Minibinder design against an alphaproteobacterial response regulator

Target, a response regulator from Alphaproteobacteria (possibly one domain of it): MNILHLRNRRILVVEDDYLIAEDLRHDLEQAGAIVVGPVPSVDKALRLLDANPAIDAAVLDVNLNGERSFPVAERLEAKAIPFLFATGYDLEDIQAQWRHVPVVTKPLQIALVARLLEQGRPA

Starting minibinder: SIREKYDRIMAYIRDNIPDEYLYDLLPYMNKPAEDMTPEEFMEFRWYVYAAIKRMKREEREAAQ

Computed backbone of the complex, before any changes:
Amino acid sequence: MNILHLRNRRILVVEDDYLIAEDLRHDLEQAGAIVVGPVPSVDKALRLLDANPAIDAAVLDVNLNGERSFPVAERLEAKAIPFLFATGYDLEDIQAQWRHVPVVTKPLQIALVARLLEQGRPA
Amino acid sequence: SIREKYDRIMAYIRDNIPDEYLYDLLPYMNKPAEDMTPEEFMEFRWYVYAAIKRMKREEREAAQ
């Protein structure tokens, strides 16, 4: 039921590992989303955000092969684009300023992702 | 499908992940994909991702 909320949503995916990134893309595309990226780094994510005005939401890995994705979170917040962090089982140390952002585990539970991203869009 | 994702993941493991990172995966790799519940398949994928991230972290640290 909630899976339809992702249909035709343009979702930026930021994930440094190729297998994990393609697995996330497949999960989101099966829900009908349009995946922007995936991209493996902060720099590439920021360039993609600047080039693509139609991004509706984002899924960010916290740790991109040793680089933290928080600068992408800052840009998304500045653009009022809803996002969430996707982490592994190990709890990443998320700075206090970002603890209001939803955190989900990978692999994604798509109905939960859809609900959390929809809640980030106030009327 | 689960079967297609399982087969792709198994091929990746075979080609890319040294045996020393596979200990937590063995229960999932020693049975047919059709015997996995959706919950077990999610657990399997989680352990695969954890192995990949650990392997890449250790490779990065060894190169520094």

None of these binders has been made or assayed, and all structures and effects on binding are computed predictions.

Round 1 tries Trp46Ile + Arg60Asn, and predicted affinity falls. Both sites are in the binder's third helix, where Trp46 rests against the target's Gly88 and Tyr89, and Arg60 hydrogen-bonds to target Asn65. With the smaller side chains, the binder cannot be placed reliably on the target. Either loss could be responsible, and the starting sequence remains the working design.

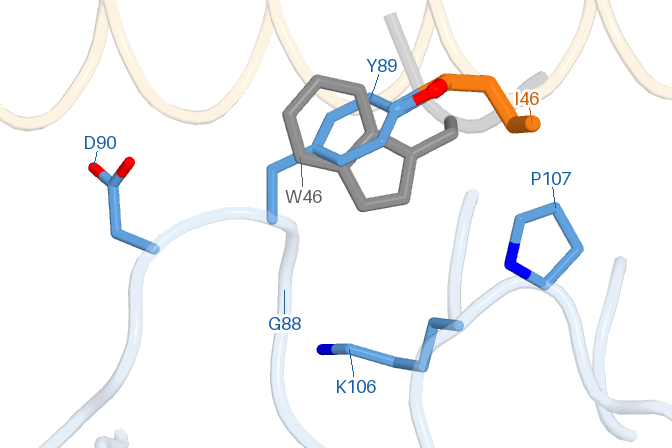
Trp46Ile near target Gly88, Tyr89 and Pro107, with the old side chain in gray, the new one in orange and target residues in blue. These views use one predicted model apiece and draw its polar contacts as dashes; the text counts only contacts that most of the models share.

In round 2, Met42Phe leaves predicted affinity about the same. Met42, also in the third helix, touches Pro107 in a target loop. The phenyl ring keeps that contact and reaches target Gln109, but the extra reach brings no clear benefit here, and the mutation is not kept.

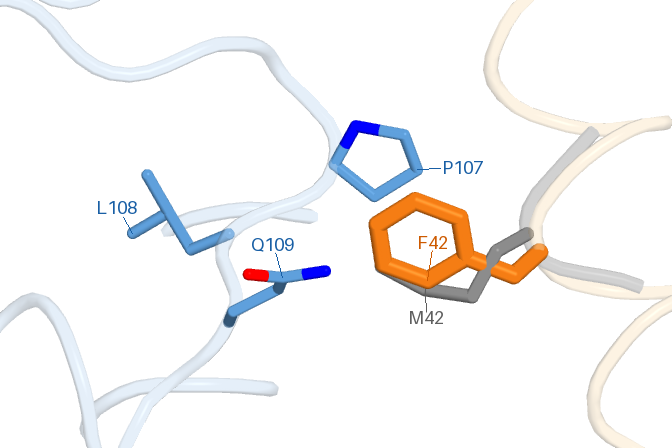
Met42Phe beside target Pro107, Leu108 and Gln109.

Tyr12Ile, in round 3, makes little difference to predicted affinity. Both side chains lie against target Leu19 from the binder's first helix, so an aliphatic group seems able to replace the ring. New contacts elsewhere, including binder Asn16 with that leucine, yield no net gain. Tyr12 stays.

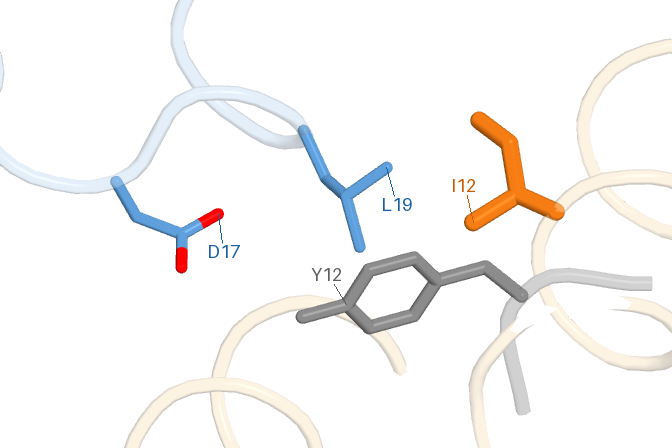
Tyr12Ile with target Asp17 and Leu19.

Round 4 makes Tyr49Phe, and predicted affinity rises. This third-helix ring sits among the target's Ile20, Asp23, Lys106 and Pro107. Removing the hydroxyl sacrifices a hydrogen bond to Asp23 but preserves the packing, while binder Lys5 gains a salt bridge to Asp23 and binder Ile9 meets target Leu19. The aspartate may be better served by a charged partner than by a hydroxyl. Phe49 enters the working design.

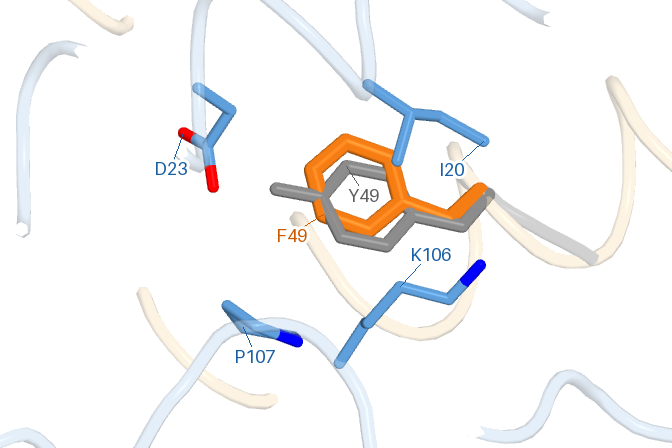
Tyr49Phe among target Ile20, Asp23, Lys106 and Pro107.

With Lys5Arg in round 5, predicted affinity rises. From the first helix, Lys5 already pairs with Asp23 and Asp27 on a target helix and leans on its His26. Arginine retains all this and adds a hydrogen bond to His26, plausibly because its broad guanidinium group can serve several partners at once. Binder Lys53 also gains contact with target Tyr89. Arg5 is carried forward.

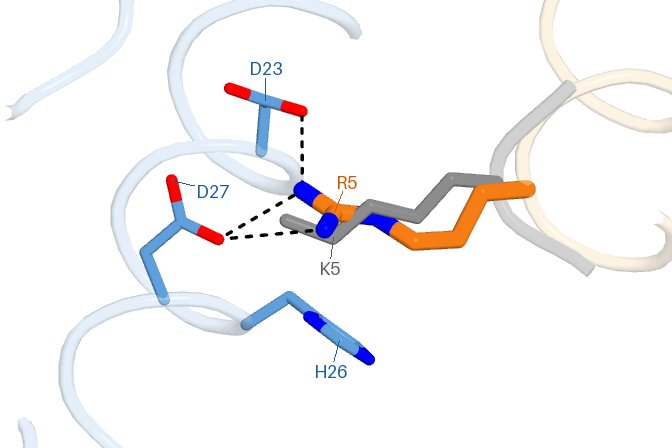
Lys5Arg facing target Asp23, His26 and Asp27.

Predicted affinity falls in round 6, with Ile52Leu + Arg60Gln. In the third helix, Ile52 covers target Asp17, Leu19 and Ile20, whereas the differently branched leucine misses Ile20. Gln60 only grazes target Asn65, giving up arginine's hydrogen bond there and its contact with Gly66. Binder Tyr12 also loses a hydrogen bond to target Asp17. The mutations cannot be judged separately, and neither is kept.

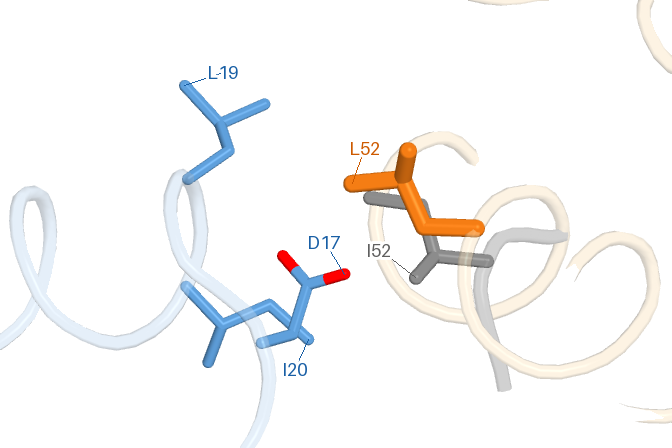
Ile52Leu against target Asp17, Leu19 and Ile20.

Round 7 tests Phe49Met, and predicted affinity falls sharply. Methionine still reaches target Ile20, Asp23, Lys106 and Pro107, but target Tyr89 loses touch with binder positions 49, 50 and 53. A flexible chain probably fills this space less well than a flat, rigid ring. The working design keeps Phe49.

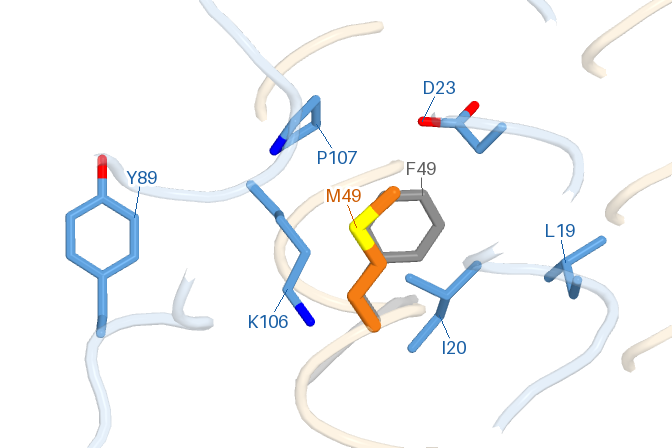
Phe49Met with target Ile20, Asp23, Tyr89, Lys106 and Pro107.

Ala50Leu + Ile52Val, in round 8, brings a large fall in predicted affinity. Binder Ala50 lies against target Tyr89, and Ile52 against Asp17, Leu19 and Ile20. The mutant has no dependable modelled arrangement on the target. Leucine might crowd the tyrosine, or valine might be too short for its patch, but the pair does not tell these apart. Both are dropped.

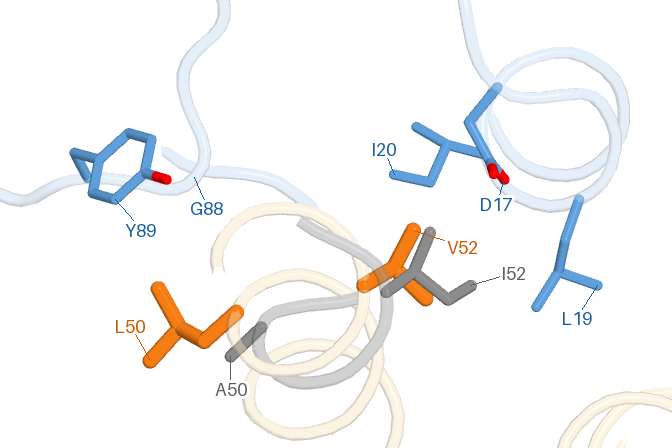
Ala50Leu + Ile52Val near target Asp17, Leu19, Ile20, Gly88 and Tyr89.

Round 9 combines Met42Phe + Arg60His, and predicted affinity rises. Phe42 again adds target Gln109 to the contact with Pro107. His60 gives up arginine's interactions with target Asn65 and touches only Gly66. Elsewhere, binder Tyr12 settles against target Asp17 and Arg54 against Tyr89, while the contacts of Ala50 with Tyr89 and Ile52 with Leu19 fade. Met42Phe alone was neutral on an earlier background, so the gain may come from the histidine or from the combination. Both join the working design.

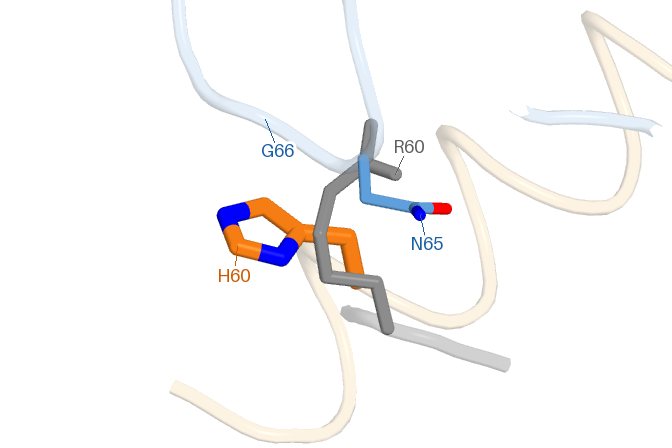
Arg60His beside target Asn65 and Gly66.

Round 10 applies Phe49Met to this updated design, and predicted affinity falls steeply. With the ring gone from between target Ile20 and Pro107, the model no longer finds a convincing complex. The preference for phenylalanine thus holds on both backgrounds, and it is retained.

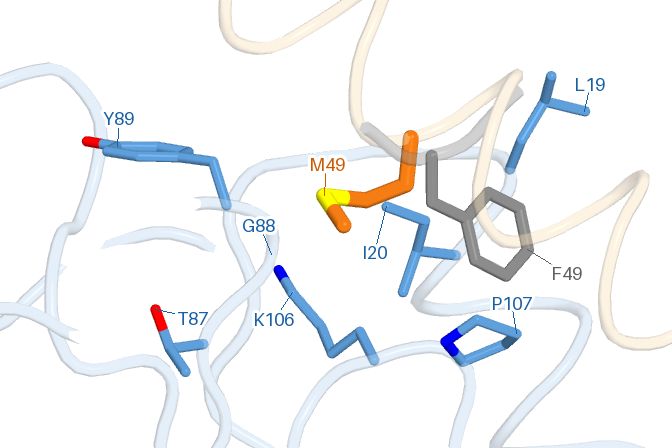
Phe49Met near target Leu19, Ile20, Tyr89, Lys106 and Pro107.

After Arg54Tyr in round 11, predicted affinity is essentially unchanged. Either side chain lies against target Tyr89 from the third helix, and binder Phe49 picks up a contact with target Leu19. The positive charge at position 54 appears dispensable, but a ring offers no advantage, so Arg54 stays.

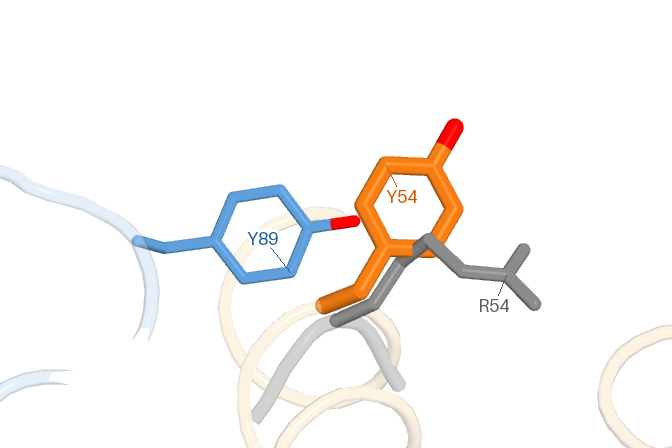
Arg54Tyr next to target Tyr89.

In round 12, Phe49Leu makes predicted affinity fall a long way. The ring's contacts with target Ile20, Asp23, Lys106 and Pro107 give way to a complex too uncertain to interpret. Taken with methionine, leucine suggests that hydrophobicity is not enough and that the site needs the size and shape of an aromatic ring. The mutation is discarded.

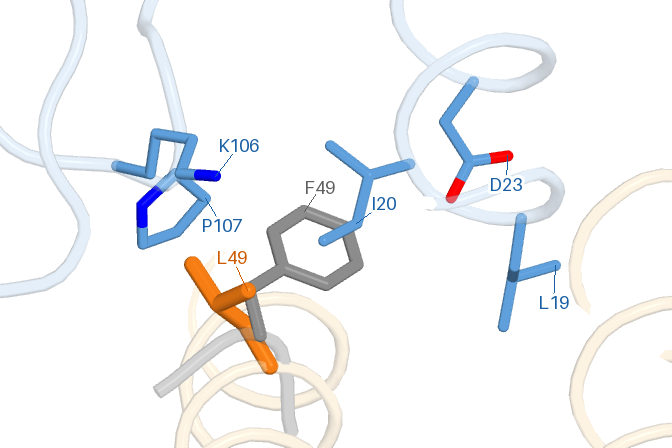
Phe49Leu among target Leu19, Ile20, Asp23, Lys106 and Pro107.

Round 13 pairs Phe49Tyr + Lys56Arg, for a large fall in predicted affinity. Tyr49 restores the hydrogen bond to target Asp23, which brought no advantage earlier. In the third helix, Lys56 bridges target Asp16 and Asp17, but arginine pairs only with Asp17. Binder Tyr12 loses its packing against target Asp17 and Tyr18, and Trp46 and Ala50 replace Arg54 against target Tyr89. Round 4 makes the hydroxyl a suspect, though the lost salt bridge may also contribute. Neither mutation is adopted.

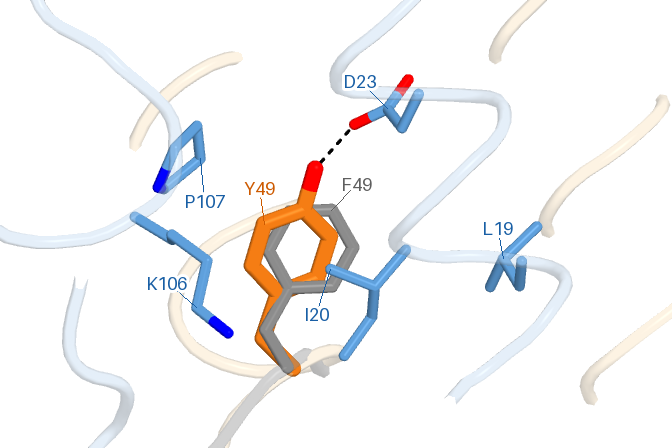
Phe49Tyr with target Ile20, Asp23, Lys106 and Pro107.

Predicted affinity falls heavily with Arg45Met + Arg54Met in round 14. From the third helix, Arg45 forms salt bridges with target Asp23 and Asp27 and lies against Pro107, while Arg54 touches Tyr89. Methionine offers length without charge, and no reliable complex emerges. Since position 54 tolerated an uncharged residue, Arg45 is the likelier loss. Both arginines remain.

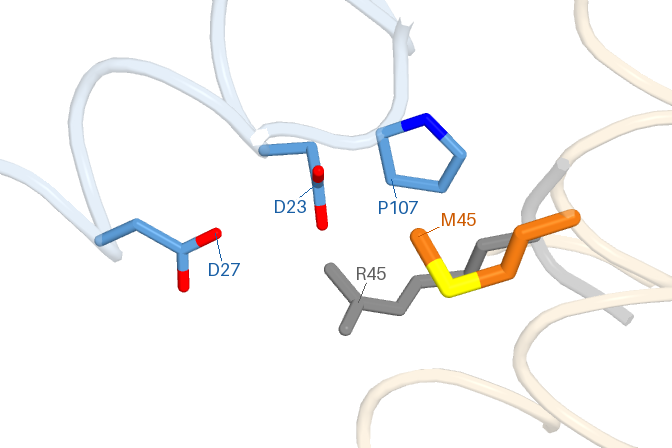
Arg45Met facing target Asp23, Asp27 and Pro107.

Round 15 introduces His60Met, and predicted affinity falls. Methionine keeps histidine's contact with target Gly66 and adds Asn65, so the contacts do not explain the result. A compact polar ring may simply suit this polar loop better. His60 is kept.

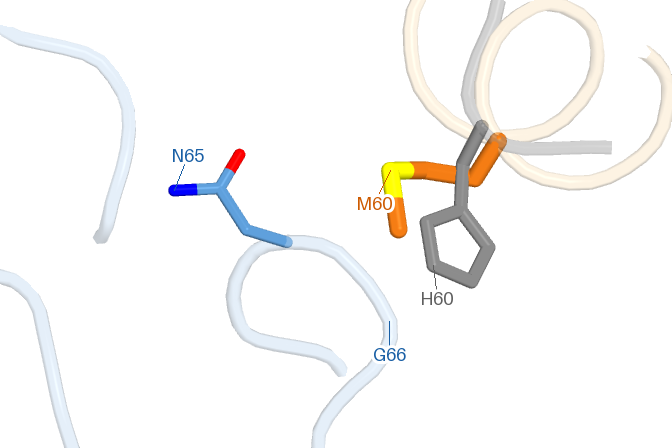
His60Met beside target Asn65 and Gly66.

With Arg5His + Ala50Glu in round 16, predicted affinity falls markedly. The shorter, mostly neutral histidine replaces Arg5's salt bridges to target Asp23 and Asp27 with a hydrogen bond to Asp23, and no longer touches His26. Ala50 only brushes target Tyr89, whereas Glu50 meets Gly88 and brings negative charge toward an already acidic surface. Binder Tyr12, Arg54 and His60 lose contacts too. Either mutation could account for the drop, and the working design is unchanged.

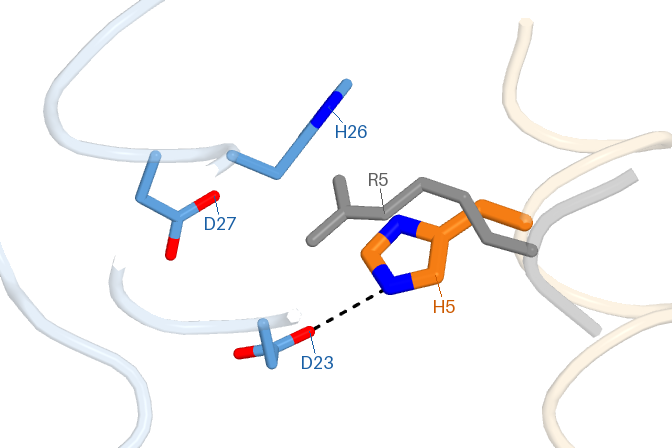
Arg5His facing target Asp23, His26 and Asp27.

Round 17 makes Arg45Ser, and predicted affinity falls sharply. Serine is too short and lacks the charge to replace arginine at target Asp23, Asp27 and Pro107, and the binder's placement becomes uncertain. This single mutation shows the prediction's dependence on Arg45, which stays.

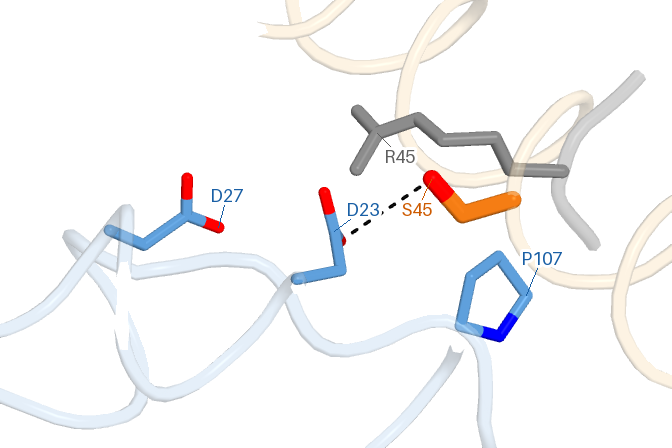
Arg45Ser near target Asp23, Asp27 and Pro107.

The best design overall is the one from round 9, carrying Lys5Arg + Met42Phe + Tyr49Phe + Arg60His. Its predicted affinity is far above that of the starting binder, and its interface is modelled with confidence.

Final minibinder: SIRERYDRIMAYIRDNIPDEYLYDLLPYMNKPAEDMTPEEFFEFRWYVFAAIKRMKREEHEAAQ

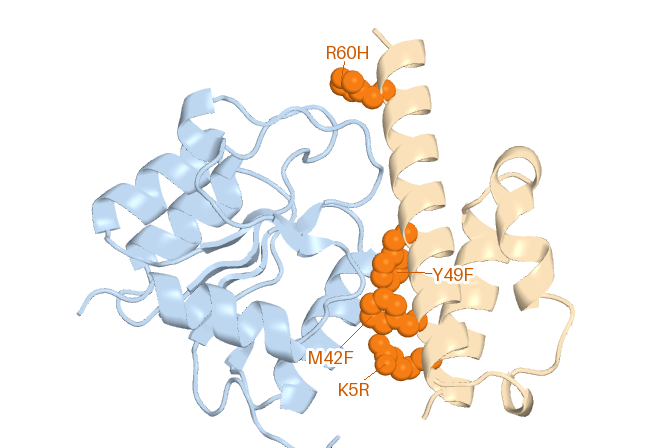
The whole final complex, with the target in pale blue, the binder in pale orange and the side chains that differ from the start as orange spheres.

The predictions favor a binder that sets an aromatic ring between the target's Ile20 and Pro107 and surrounds it with positive charge. Phenylalanine is the preferred ring at binder position 49, ahead of tyrosine and well ahead of methionine or leucine. Long cationic side chains, best arginine among those tried, belong at positions 5 and 45, facing target Asp23 and Asp27. Binder Lys53 pairs with target Glu15, Asp16 and Asp61, and Lys56 with Asp16 and Asp17, although neither lysine is tested alone.

Around this core, the predictions favor histidine over methionine at binder position 60, with Phe42 accompanying it against target Pro107 and Gln109. Positions 12 and 54 each tolerate the alternative tried. Trp46, Ala50 and Ile52 are best left in place, with the caveat that they change only in paired mutations. The clearest things to avoid are losing the ring at position 49 and stripping positive charge from the side chains that face the target's aspartates.